# Varying a nanobody against an HscB homolog

The target is the co-chaperone protein HscB homolog from Betaproteobacteria.

Target sequence: MEQEFVMQTMTHTNYFELFGLAPSYRIDMTLLENTFCRLQGELHPDRHASHSENERRMALQMSADVNDAYRTLRHPVSRAQCLIRLAGYAEAENSATVSPAFLTAQMEWREAIEEASAMQDIKVLEVLARRLRHKLTTQENELAAMLDEQGDFQAAALRMNELRFYEKLRNDIDDVIENMESTTSHGRV

Starting nanobody, numbered sequentially along the chain: QVQLVETGGGLVQTGGSLRLSCKASGRTGSVYYMGWFRQAPGKERDFVAKIYTVIGVATYADSVKGRFTISRDNASNMVYLLMNNLKPEDTAVYYCAAASKLVRSIYLPESYDYWGQGTQVTVSS

The predicted pose of the binder on its target:
């Protein structure tokens, strides 16, 4: 009970406070990095070697929690998710209805990538990657405004789900390009 | 239930430029691709270019890459084909086409459900 309750309570902890940050989508990444390194140094087992077994165990647990918080806040989608949950809108993540326009965009993006990959047309893949980077920038700016300026957490949940899709596409394109460049380099030699 | 009307064809000298327009009307919300084919006398319809209607990504036949540009105006349901550095080999009737299904054979006329009546492009030496 107590351990499960504490773990559930820690999943709702304000991760931003651990790093001295205000809850916001746009955060000082240098401050996040520097604070992370400092906290990990303070929680290192060597700094606690003369402490009781219980105190060392708590330091290791706190170090794991800091790692989890850092990974969450470092990535845009998980940072947005954290903010939506802190605002009490966790259910909005699961109830977002995908618009017909977004469904069409999803299918067209996947088809365009598969078409360019099948043709081994790296120039087209690079165009797709460039257009996708612009789309990601636009989507992130809109998400930031919803979270940081408007407080529209319902709309932010939908936009976060769309951002998740575009991030996956970016990774997919990068993987296809890497595979083609690696295959071309090795296969020709 | 999609109607396509081409305009902008004509006579042009070798090395010249021409812009074709295609106005789409009707139930255009179900269209995934729009594009251009061309047919020279005694030849089959050949793929020229297509563009995805939402994401705006284009595909070109090898014979026109670098010379032709397909684009779409989202607000007006217009598709354009800007043809630069025209050659006598580009002489053909140009057809606007639209596809309401996602298929892999974009190069085949059979993949497109709707067609315009065509516009003549003639490139003189």
């Amino acid at each position: 009970m107590e351990q499960e309750f504490v773990m559930q309570t820690m999943t709702h902890t304000n991760y931003f406070e651990l790093f001295g940050l205000a809850p916001s989508y746009r955060i000082d990444m240098t401050l996040l990095e520097n604070t992370f390194c400092r906290l990990q140094g303070e929680l290192h087992p060597d700094r606690h070697a003369s402490h009781s077994e219980n105190e060392r165990r708590m330091a290791l647990q706190m170090s794991a929690d800091v790692n989890d918080a850092y990974r969450t806040l470092r990535h845009p989608v998980s940072r947005a998710q954290c903010l939506i949950r802190l605002a009490g809108y966790a259910e909005a993540e699961n109830s977002a209805t995908v618009s017909p326009a977004f469904l069409t965009a999803q299918m067209e993006w996947r088809e365009a990538i598969e078409e360019a990959s099948a043709m081994q047309d790296i120039k087209v893949l690079e165009v797709l990657a460039r257009r996708l980077r612009h789309k990601l920038t636009t989507q992130e700016n809109e998400l930031a405004a919803m979270l940081d300026e408007q407080g529209d957490f319902q709309a932010a949940a939908l936009r976060m789900n769309e951002l998740r899709f575009y991030e996956k596409l970016r990774n997919d394109i990068d993987d296809v390009i890497e595979n083609m460049e690696s295959t071309t380099s090795h296969g020709r030699v | 239930q999609v109607q396509l009307v081409e305009t902008g064809g004509g006579l042009v000298q070798t090395g010249g430029s021409l812009r074709l327009s295609c106005k789409a009307s009707g139930r255009t919300g179900s269209v995934y691709y729009m594009g251009w084919f061309r047919q020279a006398p005694g030849k089959e319809r050949d793929f020229v270019a297509k563009i995805y209607t939402v994401i705006g990504v284009a595909t070109y036949a090898d014979s026109v890459k670098g010379r032709f540009t397909i684009s779409r105006d989202n607000a007006s349901n217009m598709v354009y084909l800007l043809m630069n550095n025209l050659k006598p080999e580009d002489t053909a009737v140009y057809y606007c086409a639209a596809a309401s299904k996602l298929v892999r054979s974009i190069y085949l006329p059979e993949s497109y459900d709707y067609w315009g009546q065509g516009t003549q492009v003639t490139v003189s030496s």

All structures and binding outcomes here are predicted from computed interfaces, not measured.

## 1. Y32A + I55V

The first variant shrinks binder Tyr32 in CDR1 and Ile55 in CDR2. Their contacts are unknown because the starting design has no reliable placement on the target.

The predicted effect is weaker binding. The variant cannot be placed either, so no contacts explain the result. The starting design remains the parent, the best design so far and the basis for the next variant.

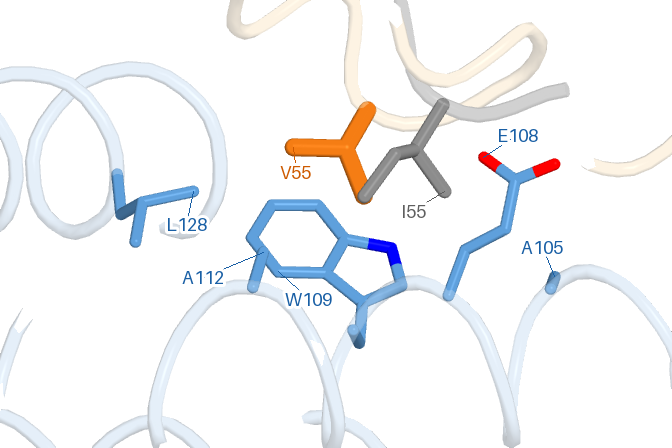
I55V near target Ala105, Glu108 and Trp109, with the old side chain gray, the new one orange and target residues blue. Here and below, any dashes link polar atoms that lie close in one sampled model; the discussion ignores those that don't recur across predictions.

## 2. T53R

Binder Thr53 in CDR2, whose contacts are likewise unknown, becomes a long, positively charged arginine.

Predicted binding improves, and T53R is carried forward. The nanobody now has a defined placement, with Arg53 grazing target Thr104 and Glu108. Attraction to the acidic glutamate may help, although such light contact is an incomplete explanation.

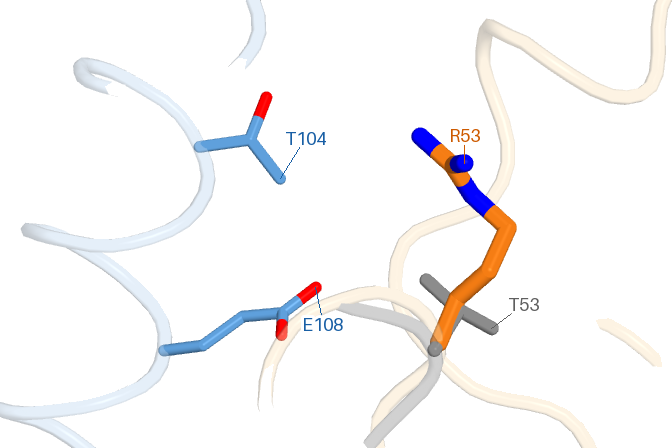
T53R beside target Thr104 and Glu108.

## 3. V54G + V57I + I106A

Binder Val54 rests against target Thr104, Ala105 and Glu108, with a backbone hydrogen bond to Glu108. Nearby in CDR2, Val57 meets target Leu128 and Arg131, while Ile106 in CDR3 meets target Glu115.

With these substitutions, predicted binding falls far below the parent's, so they are dropped. No dependable placement remains. Glycine removes a contacting side chain and may loosen the loop, but its share of the loss is not isolated.

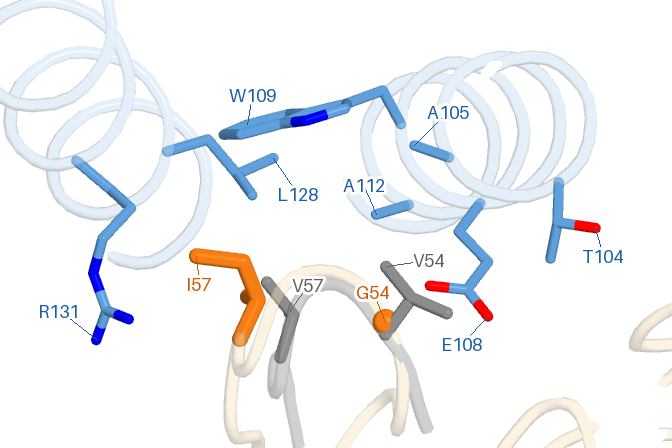
V57I and V54G with target Thr104, Ala105, Glu108, Leu128 and Arg131.

## 4. I55M

Methionine replaces binder Ile55, which nestles against target Ala105, Glu108 and Trp109 while its backbone hydrogen-bonds to Glu108 and Arg131.

In short, binding is expected to be much worse, and Ile55 stays. The variant cannot be positioned with confidence. Both residues are hydrophobic, so the site may depend on isoleucine's compact, branched shape.

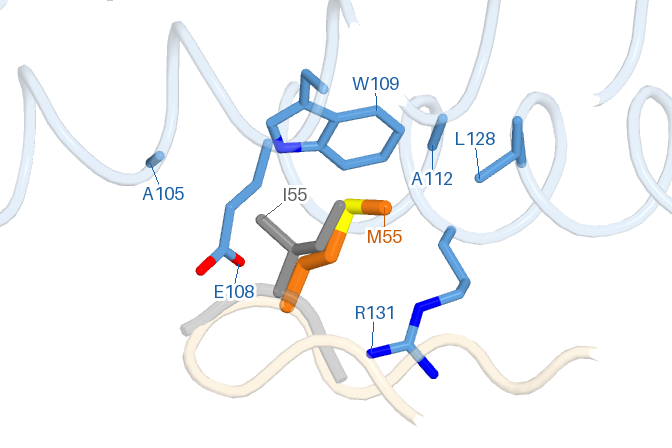
I55M among target Ala105, Glu108, Trp109 and Arg131.

## 5. V54Y

Binder Val54, lying against target Thr104, Ala105 and Glu108, becomes tyrosine.

The variant is predicted to underperform the parent and is set aside. Its placement is uncertain, perhaps because a large ring fits poorly where the loop runs close to the target helix.

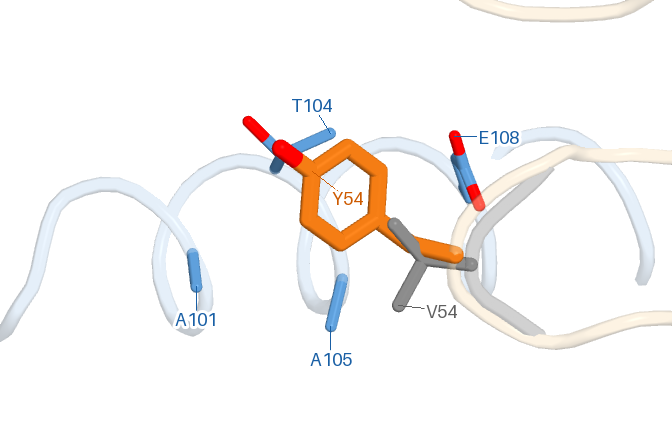
V54Y near target Ala101, Thr104, Ala105 and Glu108.

## 6. L102F + V103I + I106V

In the binder's CDR3, Leu102 contacts target Met107, Val103 brushes target Glu111, and Ile106 leans on target Glu115.

This is predicted to be a roughly neutral change, and the parent stays. Binder Phe102 meets target Glu111, Ile103 has no persistent contact, and Val106 only grazes target Glu115. These positions may tolerate hydrophobic swaps, or small gains and losses may cancel.

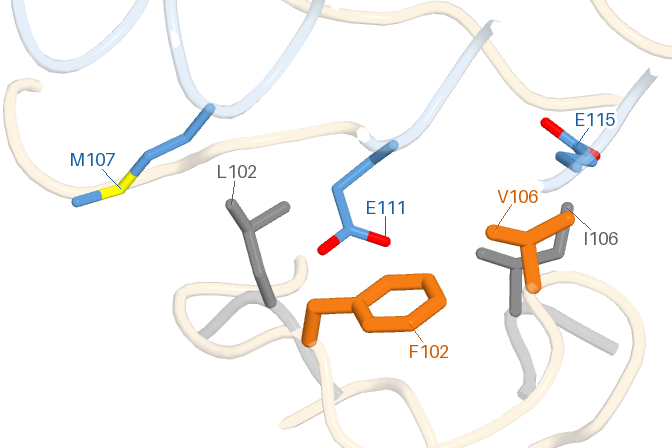
L102F and I106V with target Met107, Glu111 and Glu115.

## 7. V57F + S105G

Binder Val57, which touches target Leu128 and Arg131, becomes phenylalanine. Ser105 in CDR3, with no lasting target contact, becomes glycine.

The expected effect is much stronger binding, and both substitutions enter the parent. Phe57 keeps valine's partners and also reaches target Val124 and Val127, while Gly105 finds no steady partner. Fuller coverage of this hydrophobic patch is the likeliest reason, although neither substitution is tested alone.

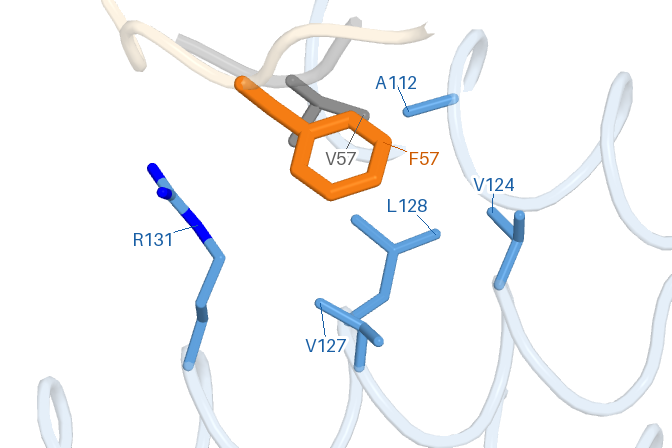
V57F beside target Val124, Val127, Leu128 and Arg131.

## 8. V54K

Lysine replaces binder Val54 where it meets target Thr104, Ala105 and Glu108.

Predicted binding weakens relative to the parent, so valine stays. Lys54 keeps the backbone hydrogen bond and touches target Ala101, Thr104 and Ala105, but no longer packs against Glu108. Together with the tyrosine result, this suggests that a compact fit matters more here than complementary charge.

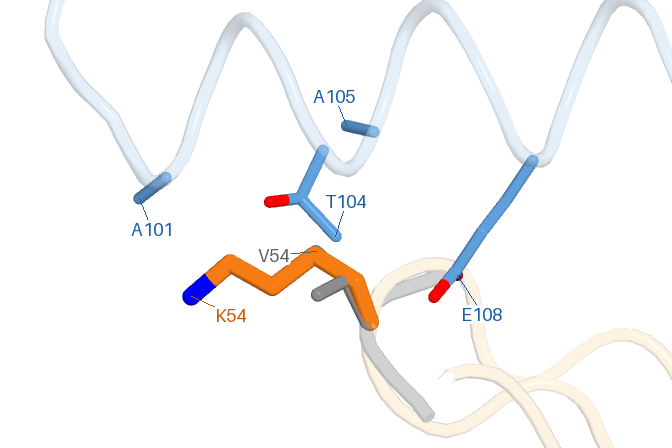
V54K with target Ala101, Thr104, Ala105 and Glu108.

## 9. Y32F + K50N + Y52P

Binder Tyr32 covers target Thr104 and Met107. In CDR2, Lys50 forms a salt bridge with target Glu115. Binder Tyr52 lies along target Glu108, Glu111 and Ala112, hydrogen-bonding to Glu115 and the Ala112 backbone.

These substitutions send predicted binding sharply down and are discarded. The variant has no trustworthy placement. Losing the charge, losing the ring at position 52 or constraining the loop with proline could each contribute, and Y32F cannot be judged separately.

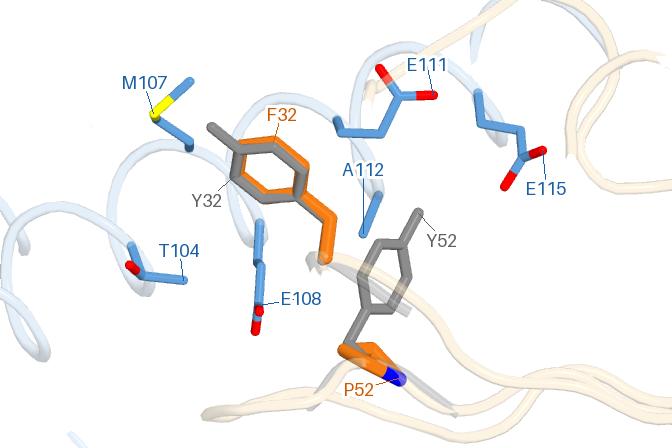
Y32F and Y52P, laid onto the earlier design's pose, near target Thr104, Met107, Glu108, Ala112 and Glu115.

## 10. F57Y

Binder Phe57, seated on target Val124, Val127, Leu128 and Arg131, gains a hydroxyl group.

The variant trails the parent in predicted binding, and Phe57 stays. Tyr57 loses contact with target Val127, and the salt bridge from binder Lys50 to target Glu115 disappears. A polar group may sit poorly on this largely nonpolar patch and shift the loop.

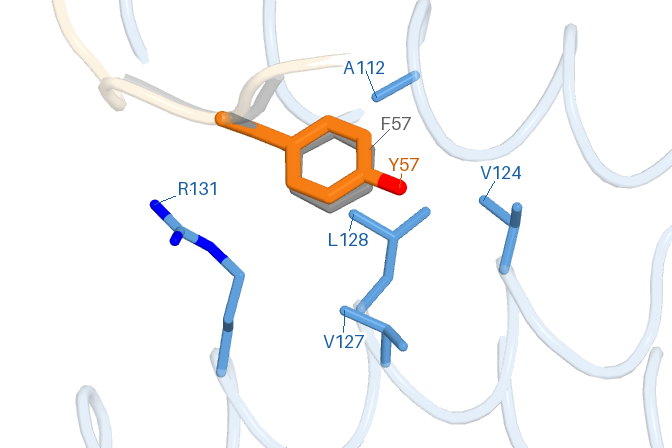
F57Y beside target Val124, Val127, Leu128 and Arg131.

## 11. V103L + R104T + Y107N

In CDR3, binder Val103 skims target Glu111, Arg104 forms a salt bridge with target Glu114, and Tyr107 rests on target Met119.

The variant is predicted to be a better binder and becomes the parent. Leu103 still only skims target Glu111, Thr104 has no stable contact, and Asn107 hydrogen-bonds to target Glu115. That bond may contribute, but the gain belongs to the whole set, and it comes despite a lost salt bridge.

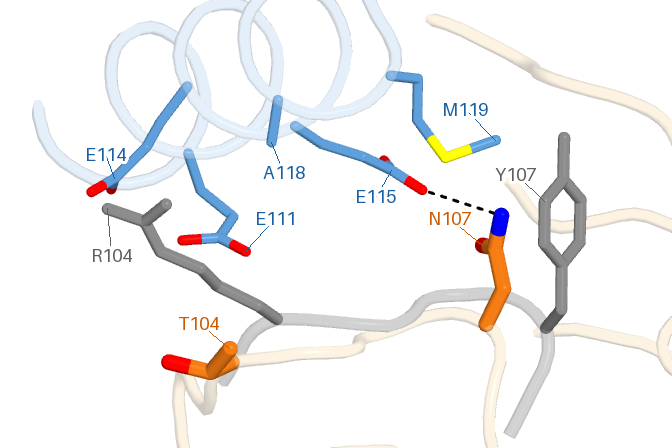
Y107N and R104T near target Glu114, Glu115 and Met119.

## 12. T59L

Binder Thr59 in CDR2, just within reach of target Val124, becomes leucine.

Modelled binding is neither clearly stronger nor weaker, so Thr59 stays. Leu59 does settle against target Val124, but the added contact may be too peripheral to matter.

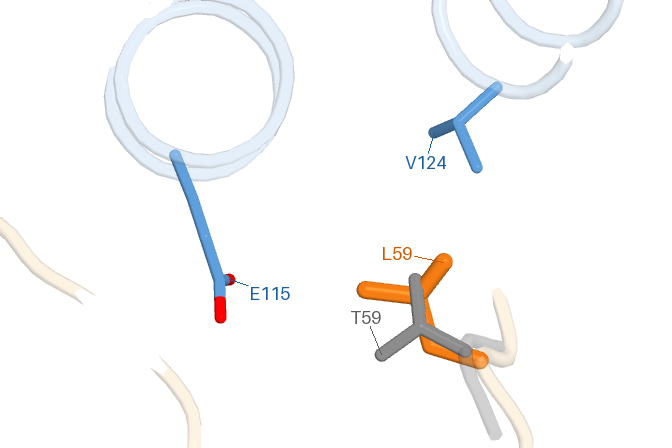
T59L with target Glu115 and Val124.

## 13. Y32R

Arginine replaces binder Tyr32, which spans target Thr104 and Met107.

The prediction is greatly weakened binding, and the parent is retained. Arg32 touches target Met107 but loses Thr104. A flexible, charged chain seems a poor replacement for a broad ring against these uncharged residues.

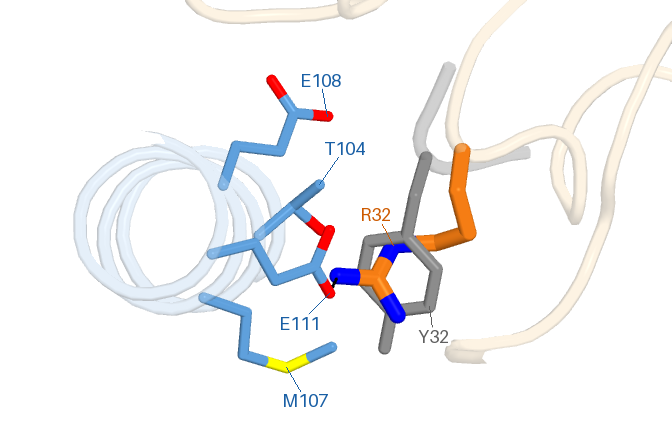
Y32R near target Thr104, Met107, Glu108 and Glu111.

## 14. I55L + F57H

Binder Ile55 sits against target Ala105, Glu108 and Trp109, while Phe57 covers target Val124, Val127, Leu128 and Arg131.

With both replaced, predicted binding drops steeply, and neither substitution is kept. The nanobody has no reliable placement. Leucine moves a branch point and histidine brings a smaller, more polar ring, so either or both could spoil the hydrophobic fit.

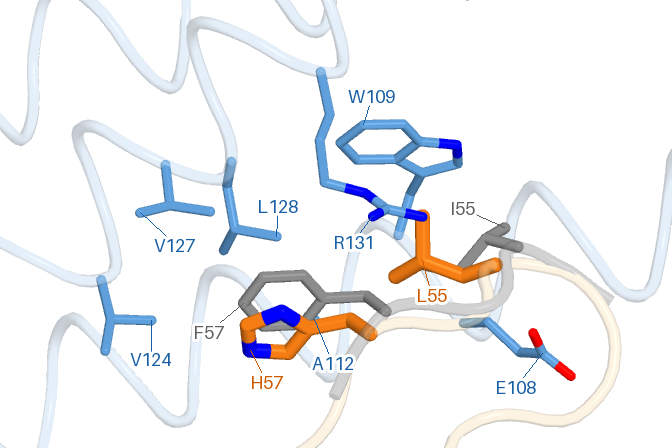
I55L and F57H with target Glu108, Trp109, Val124, Leu128 and Arg131.

## 15. V31I + D113N

Binder Val31 in CDR1 makes only glancing contact with target Glu108, and Asp113 in CDR3 has no consistent target partner.

The variant is predicted to match the parent and is not adopted. Ile31 and Asn113 are as little engaged as their predecessors, which probably explains the result.

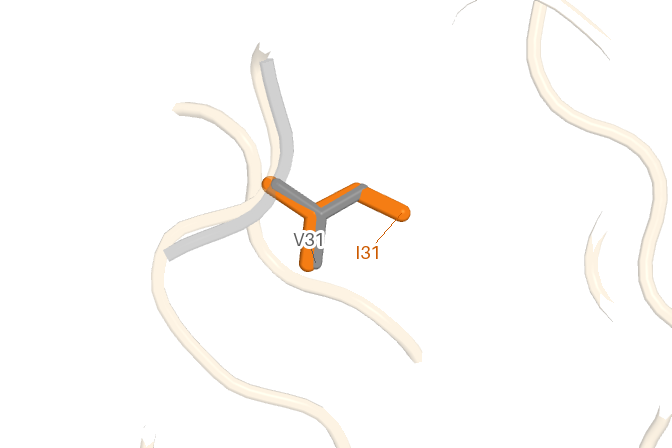
V31I, with no target residue close enough to be drawn.

## 16. I106A

Binder Ile106, now resting against target Glu111 and Glu115, is trimmed to alanine.

This is expected to be neutral for binding, and Ile106 stays. Ala106 gives up the packing but makes a backbone hydrogen bond to target Glu115, which may compensate. This points toward the CDR2 substitutions as the trouble in variant 3, although that variant had a different parent.

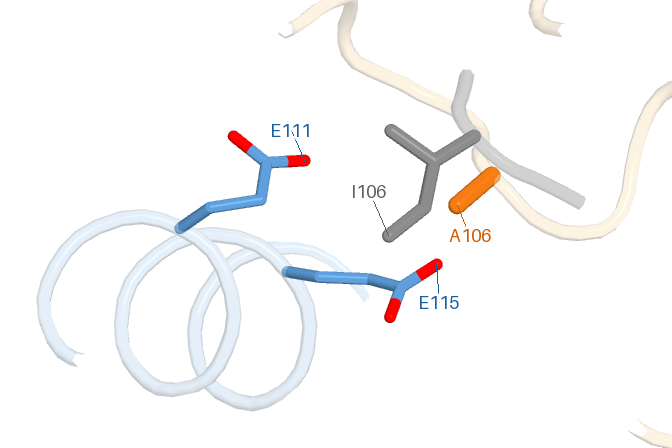
I106A beside target Glu111 and Glu115.

## 17. Y32V + I106F

Binder Tyr32, on target Thr104 and Met107, shrinks to valine. Binder Ile106, on target Glu111 and Glu115, grows to phenylalanine.

The expected effect is weaker binding, so the parent stands. Phe106 keeps the same partners, whereas Val32 exchanges both of tyrosine's for target Glu108. Given the Y32R result, losing tyrosine is the more plausible cause, though Phe106 may contribute.

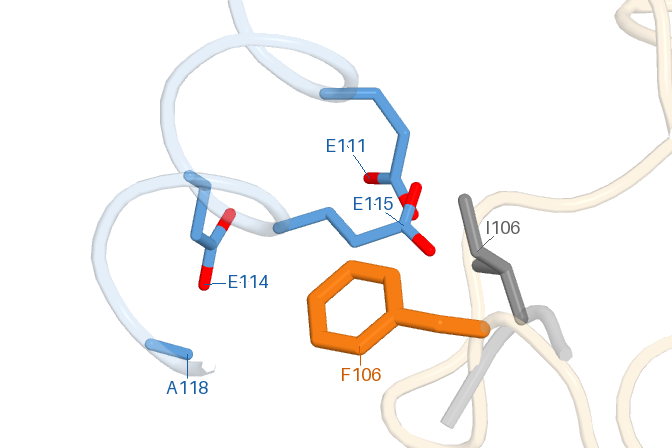
I106F near target Glu111, Glu114, Glu115 and Ala118.

## What this target wants from a binder

The best design is variant 11, carrying T53R + V57F + V103L + R104T + S105G + Y107N. It is predicted to bind far better than the start, with moderate confidence in the modelled interface.

Final sequence: QVQLVETGGGLVQTGGSLRLSCKASGRTGSVYYMGWFRQAPGKERDFVAKIYRVIGFATYADSVKGRFTISRDNASNMVYLLMNNLKPEDTAVYYCAAASKLLTGINLPESYDYWGQGTQVTVSS

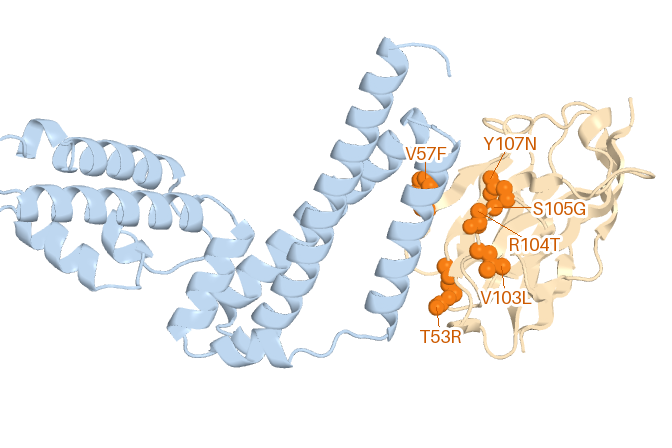
The final complex, with the target pale blue, the binder pale orange and side chains that differ from the start as orange spheres.

The predictions favor a closely fitted, hydrophobic CDR2 against the target's helices. Compact Val54 and branched Ile55 cover the surface around target Ala105, and both backbones hydrogen-bond to target Glu108. Binder position 57 favors a nonpolar aromatic ring over target Val124, Val127, Leu128 and Arg131. Arginine is preferred to threonine at binder position 53.

Around this core, the models favor keeping binder Tyr32 on target Thr104 and Met107, and Tyr52 along target Glu108, Glu111 and Ala112. Target Glu115 receives a positive charge from binder Lys50 and a hydrogen bond from Asn107, although binder positions 50, 52 and 107 are only tested within sets. Binder Leu102 and Ile106 add packing but appear more tolerant, and the substitutions tried at 31, 59 and 113 offer no predicted gain.

The predictions argue against bulky or charged residues at binder position 54, reshaping Ile55, polar rings at 57, removing the ring at 32, and replacing Lys50 and Tyr52 together.